# Designing a minibinder against a clostridial Mor domain protein

A phenylalanine sat near the end of the target chain, in a short helix alongside an isoleucine and a leucine. It belonged to a Mor transcription activator domain-containing protein from Clostridia, the target for an 83-residue helical minibinder. All structures and outcomes described here were computed rather than measured, and real binding may differ.

Target sequence: MHKGGRMVKINLNDLVGAQRDIAEAIGIESYIKLCKIFGGDTVYIQKYSELLKIERNAEIKARYNGYNSSQLAREYDLSERYVRTICADSPDKQLSIFDNIE

Starting binder: SRERDRRILEFLEEIKENIGNVPPNEFVILFLIVQVLLGGDPKKKEEGYQILFRAMKSDSPEAKEEFRKLIEELIEIAKRRLS

Predicted starting complex, target first:
Amino acid sequence: MHKGGRMVKINLNDLVGAQRDIAEAIGIESYIKLCKIFGGDTVYIQKYSELLKIERNAEIKARYNGYNSSQLAREYDLSERYVRTICADSPDKQLSIFDNIE
Amino acid sequence: SRERDRRILEFLEEIKENIGNVPPNEFVILFLIVQVLLGGDPKKKEEGYQILFRAMKSDSPEAKEEFRKLIEELIEIAKRRLS
Repeated sequence: MHKGGRMVKINLNDLVGAQRDIAEAIGIESYIKLCKIFGGDTVYIQKYSELLKIERNAEIKARYNGYNSSQLAREYDLSERYVRTICADSPDKQLSIFDNIE
Repeated sequence: SRERDRRILEFLEEIKENIGNVPPNEFVILFLIVQVLLGGDPKKKEEGYQILFRAMKSDSPEAKEEFRKLIEELIEIAKRRLS
């Protein structure tokens, strides 16, 4: 009696082109989940450079103390004006996403 | 699509049940969900992404709590779309 049947019926050899490339990058199981959730739809994939920028700006905001924008500018190789811009639009501790629960 | 929003809701409910044990490669799906549900508001999308980044990098109670709140908000948005 054989037990432990798995429902993994798709492997990398079943995929070609960009679909195979994505499955290789994130793993076949995660690729199958993408297909189950988003299959047949158009979804924008964010540029990696934009993700890095968002992550960097989050680090800058978390480290900002009101007085250290020059130090942060040097550490991240940015202008101090840009660092001040990043920090000016999030002055409180509560995120705006939670303020628009309608 | 309605089917997409239903599948998103199912995934988010599973994440909610396992907040402390989200595999790292599952965060790619969460980034796409943030794009789908919050992409119409660039500021909210950026904040959602930042919460995901912090949750990936930190085990602190604060990072986990804001991650939980993000998941709960995304669930409510998906439910509203389905109603």

In the starting model, binder helices 1 and 2 lay against target K33, I37 and F38. Helix 3 ran past target L51, I54 and E55 and, with helix 4, met the hydrophobic trio of L95, I97 and F98. Each candidate below made substitutions in the running best binder and was compared with it.

1. K44M + K57Y + K69S was predicted to bind worse. On helix 3, M44 still rested against target I97, but Y57 gave up the lysine's salt bridge to target E55. On helix 4, the short S69 hardly reached target F98, which K69 had packed against. Either loss could have mattered, and the starting design remained the running best.

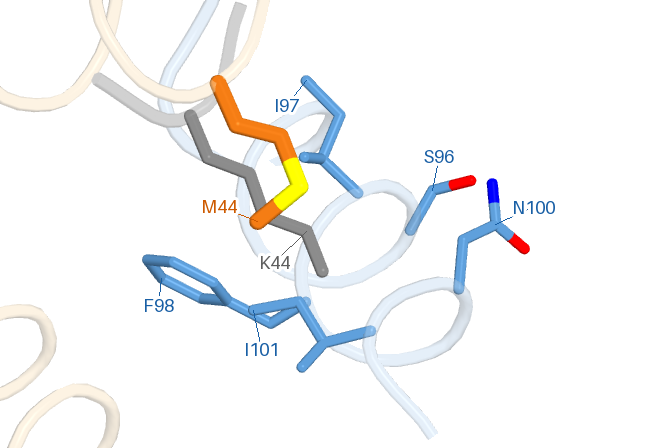
K44M is shown near target I97 and F98, with the old side chain in gray, the new one in orange and target residues in blue. The close-ups each come from a single predicted structure, whose polar contacts are dashed; some don't hold up in repeat predictions, and the text doesn't count them.

2. I33L + E46L + R80A was predicted to impair binding and was dropped. L33 on helix 2 sat more closely against target F38, L46 on helix 3 kept the contact with target I54, and position 80 had no lasting partner before or after. The binder also shifted, rearranging helix 1's contacts around target I37 and D41, so the cause was hard to assign.

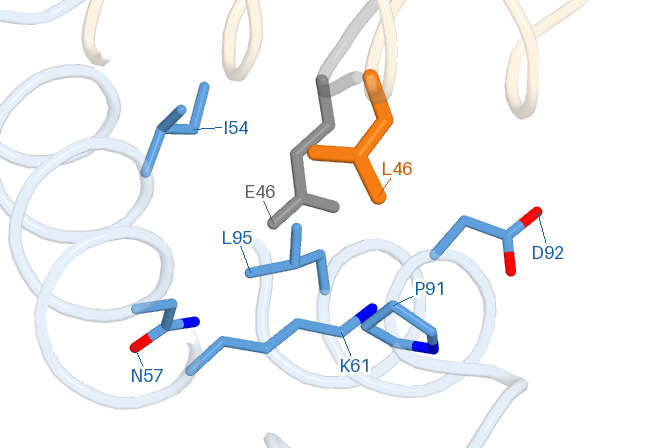
E46L is shown with target I54, N57 and K61.

3. E47L + Q50E + E73N was predicted to bind better and became the running best. On helix 3, L47 traded glutamate's hydrogen bonds to target S96 and I97 for packing against Q94, I97 and F98. Binder E50 kept glutamine's contacts with target I54 and A58 and added a salt bridge to K61. On helix 4, position 73 switched from target I97 to F98, which binder L70 now touched too. Both the hydrophobic packing and the charge pair plausibly helped.

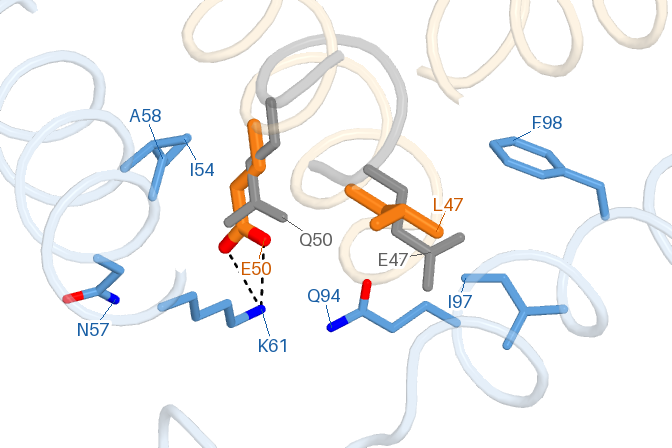
Q50E and E47L appear with target I54, A58, K61, Q94, I97 and F98.

4. N25K + L47V + F53L left predicted binding about the same and was not kept. K25 on helix 2 formed a salt bridge with target E29, where asparagine had only brushed S30. On helix 3, the smaller V47 lost target F98 and L53 lost target L51. The new charge pair may have offset the thinner packing.

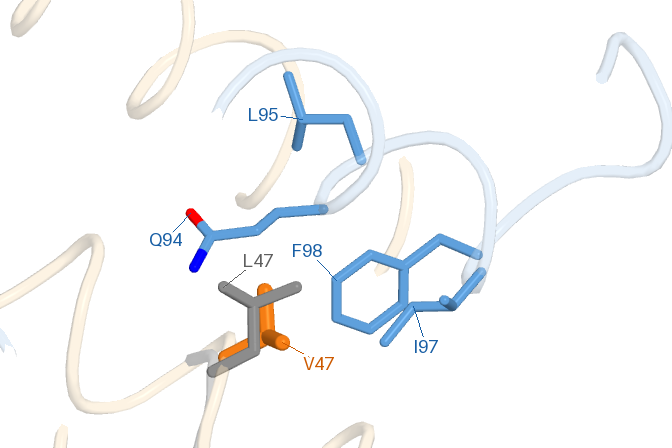
L47V is drawn beside target Q94, L95, I97 and F98.

5. With E50K alone, the design was predicted to bind far worse. Reversing this charge replaced the salt bridge to target K61 with two positive side chains close together, and packing on target A58 disappeared. K50 did find target D92, but that pairing evidently did not compensate. The result suggested that K61 favored an acidic partner, and E50 stayed.

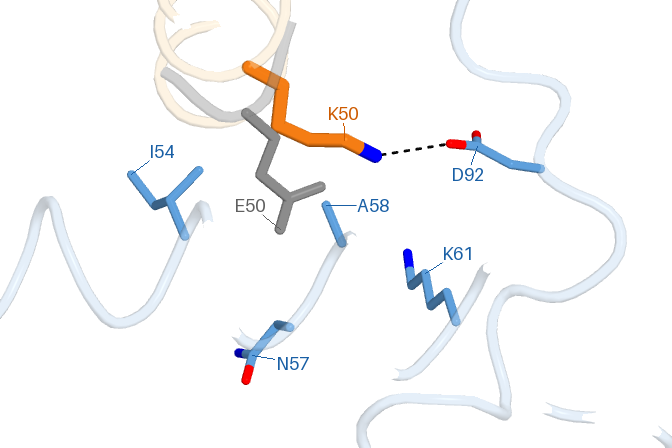
E50K is shown among target I54, A58, K61 and D92.

6. E46Q was predicted to impair binding, so the glutamate was retained. Glutamine is nearly the same size but neutral, and it only grazed target I54, against which E46 had packed. Leucine had also appeared here in a poorer candidate, so the negative charge may have been useful, although no salt bridge was seen to explain that.

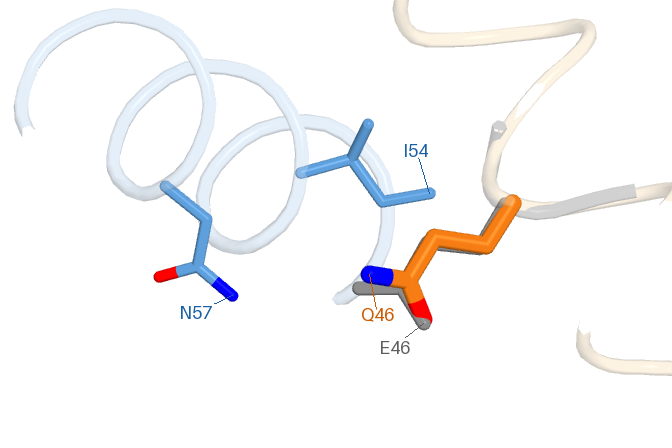
E46Q appears next to target I54 and N57.

7. N25G + E65R was predicted to improve binding, and both substitutions were carried forward. On helix 4, E65 had had no regular partner, whereas R65 formed a salt bridge with target D92. G25, like the asparagine before it, made only glancing contact. Salt bridges also appeared from binder R4 to target D41 and from binder E14 to target K33. The D92 pairing was the most direct explanation, though it was never tested alone.

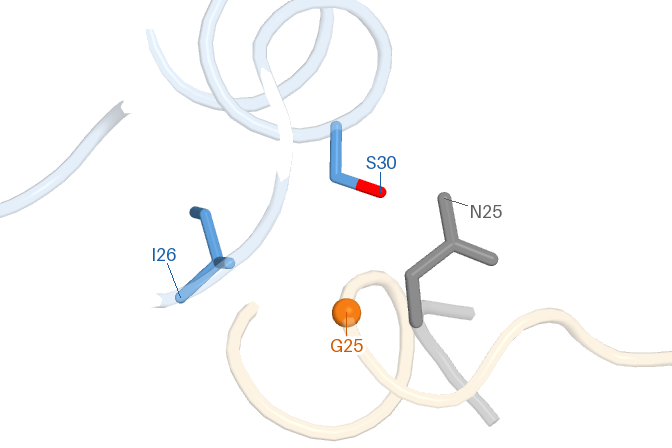
N25G is shown with target I26 and S30.

8. The candidate carrying I8M + E26D was predicted to bind better and took over as the running best. On helix 2, the shorter D26 preserved the salt bridge to target K33 and added hydrogen bonds to target S30, one involving backbone. Position 8 on helix 1 stayed at the fringe of the interface. Elsewhere, binder N73 gained a hydrogen bond to the backbone of target F98, while binder E14 lost its salt bridge. The share due to each substitution was unclear.

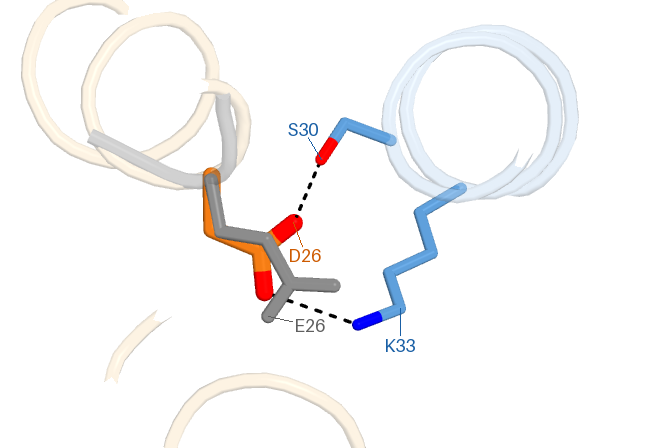
E26D is drawn with target S30 and K33.

9. E50T + L70I + E76T was predicted to bind worse and was set aside. T50 still touched target A58 but lost both packing and the salt bridge with K61. On helix 4, I70 remained against target F98, and position 76 had no consistent contact in either form. Losing K61 was the likeliest cause, in line with E50K.

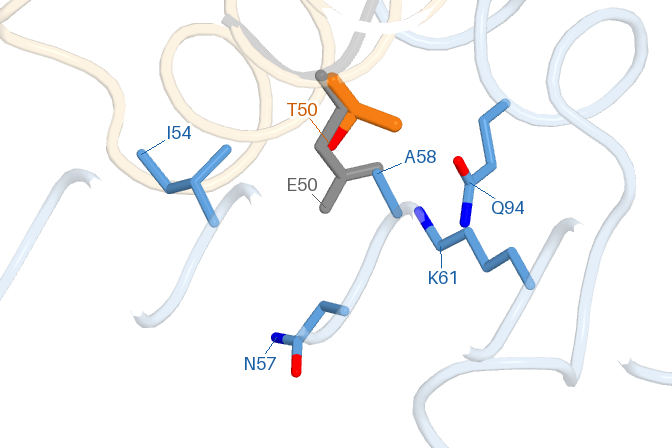
E50T appears with target I54, A58 and K61.

10. On its own, L70Y was predicted to impair binding. Leucine had packed against target F98, but tyrosine made no stable contact with the target, and binder K44 and L47 lost their hold on F98 as well. The larger, more polar ring probably did not fit the cluster around that phenylalanine. L70 was kept.

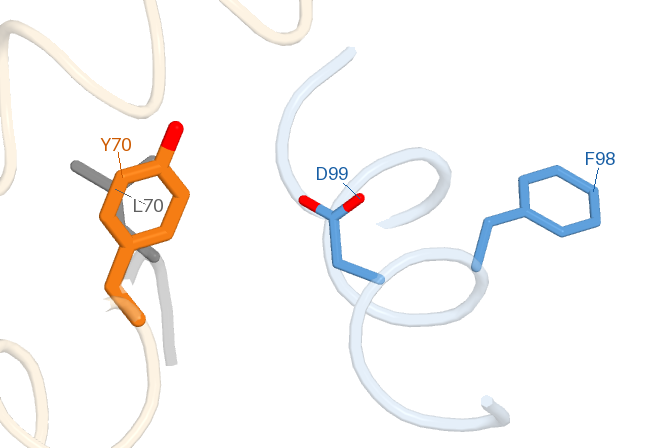
L70Y is shown near target F98 and D99.

11. D26Y made little difference to predicted binding, and the aspartate stayed. Tyrosine lay against target S30 and K33 without the earlier hydrogen bonds or salt bridge, while binder E14 resumed its pairing with K33. Packing and a replacement charge partner may have covered the loss, so D26's polar contacts did not look essential.

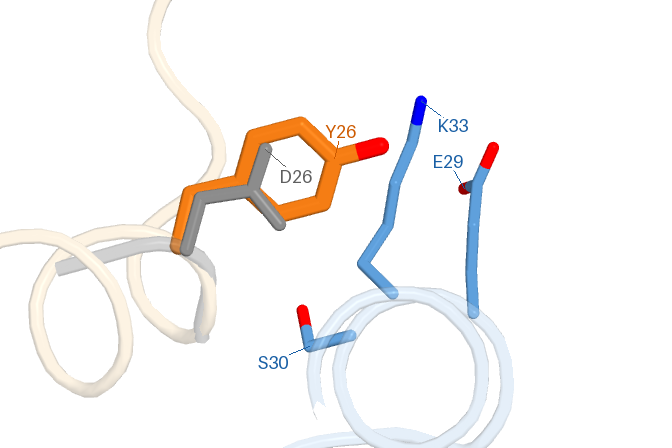
D26Y is drawn beside target E29, S30 and K33.

12. Predicted binding was essentially unchanged by Q35M + K44R + E76K, which was not adopted. M35 on helix 2 packed against target Y44 and Q46, where glutamine had only skimmed Y44. R44 reproduced lysine's hydrogen bond to the backbone of target I97 and its packing on I97 and F98, and K76 found no partner. Small losses elsewhere, including binder F53's contact with target L51, may have cancelled any gain.

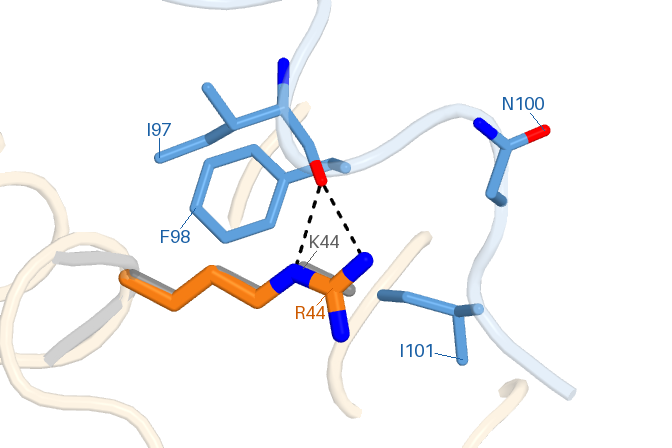
K44R appears with target I97, F98, N100 and I101.

13. F53V + K69E was predicted to bind worse and was discarded. F53 had spanned target L51, I54 and E55, whereas valine reached only E55. E69 kept target L95 but lost the packing on F98 and the salt bridge to D99, whose negative charge it now shared. Either substitution could have accounted for the decline.

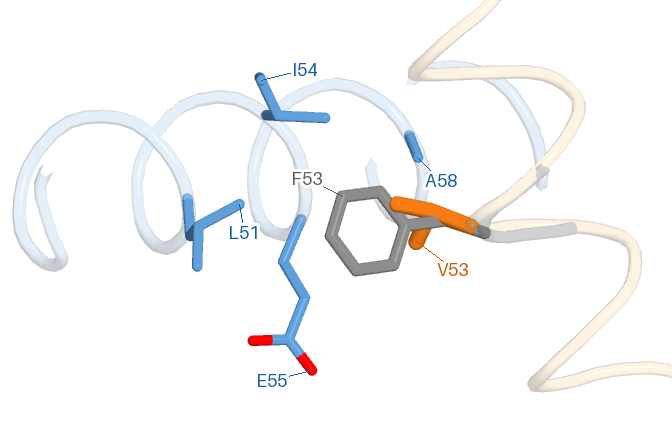
F53V is shown with target L51, I54, E55 and A58.

14. Y49Q was predicted to improve binding and entered the running best. On helix 3, tyrosine had packed against target Q46 and I54. Glutamine kept the I54 contact and formed a hydrogen bond with Q46, while binder Q35 gained one to the backbone of target Y44. A flexible amide, able to donate and accept hydrogen bonds, seemed to suit this partly polar spot better than a bulky ring.

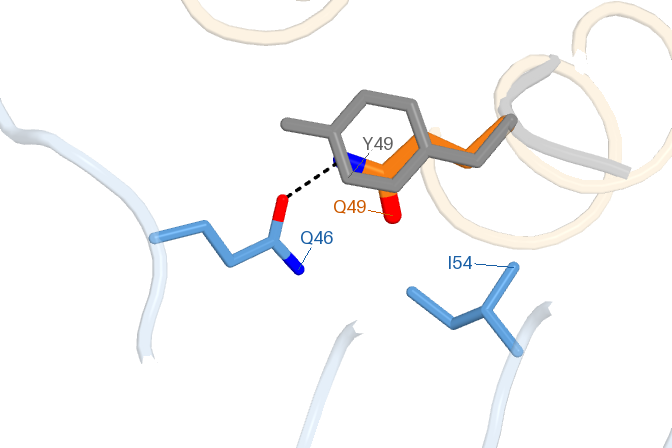
Y49Q is drawn next to target Q46 and I54.

15. With N73E, the design was predicted to bind about as well as before, and N73 was retained. Glutamate stayed against target F98 but lost the hydrogen bond to its backbone and the contact with target I101. Those interactions apparently contributed little.

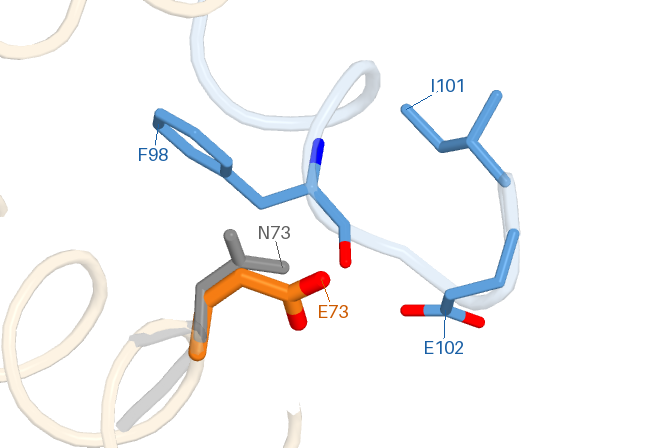
N73E appears with target F98, I101 and E102.

16. Q35K + K69R was predicted to bind far worse and was rejected. K35 still touched target Y44 but no longer hydrogen bonded to its backbone. R69, despite keeping the positive charge, lost target F98 and the salt bridge to D99, holding only L95. Binder I51 also lost its packing on F98, and binder N73 its hydrogen bond there. Disruption at both sites may explain the size of the drop, but their effects could not be separated.

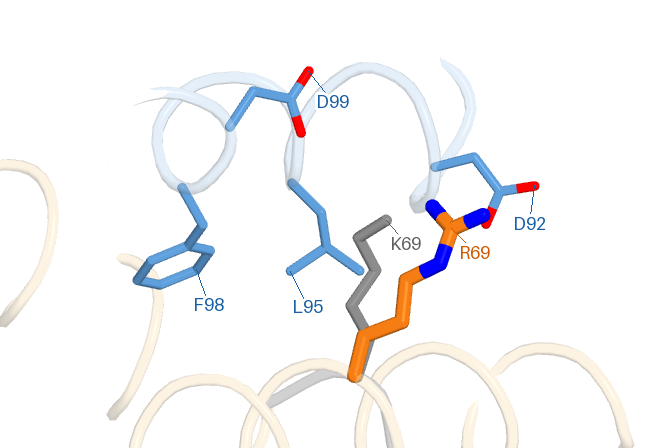
K69R is shown among target D92, L95, F98 and D99.

The best design overall was candidate 14, which carried I8M + N25G + E26D + E47L + Y49Q + Q50E + E65R + E73N. It was predicted to bind far better than the starting design, and its interface was modelled with confidence.

Final binder: SRERDRRMLEFLEEIKENIGNVPPGDFVILFLIVQVLLGGDPKKKELGQEILFRAMKSDSPEAKREFRKLIENLIEIAKRRLS

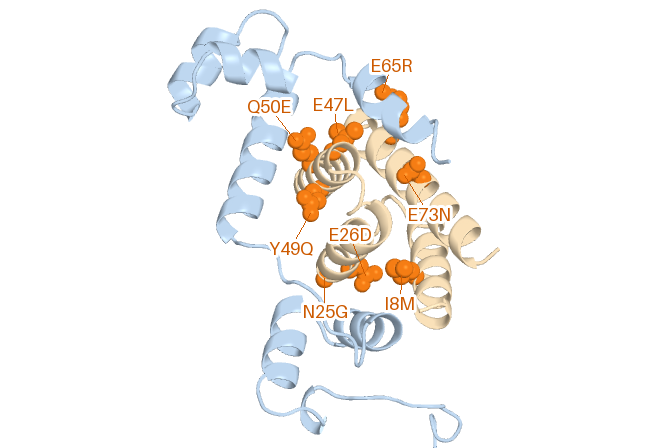
The whole final complex is shown with the target in pale blue, the binder in pale orange and the side chains that differ from the start as orange spheres.

Taken together, the predictions favored a binder that closely surrounded target F98 and its neighbors L95 and I97. Binder L47, I51 and L70 supplied aliphatic packing there, flanked by lysines at 44 and 69. Further along the interface, binder F53 covered target L51 and I54, while hydrophobic residues of helices 1 and 2 lay against target I37 and F38.

Among polar contacts, the clearest preferences were glutamate at binder position 50, facing target K61, and glutamine at 49, facing target Q46. Glutamate was also favored at 46, for less obvious reasons. Support for binder R65 opposite target D92, K69 opposite D99, K57 opposite E55 and Q35 at the Y44 backbone came only from combined substitutions. Binder positions 26 and 73 were more forgiving.

The predictions argued against a positive charge at binder position 50, a bulky tyrosine at 70 and a neutral side chain at 46. More tentatively, they disfavored shrinking F53 to valine, placing lysine at 35 and replacing K69, even with arginine.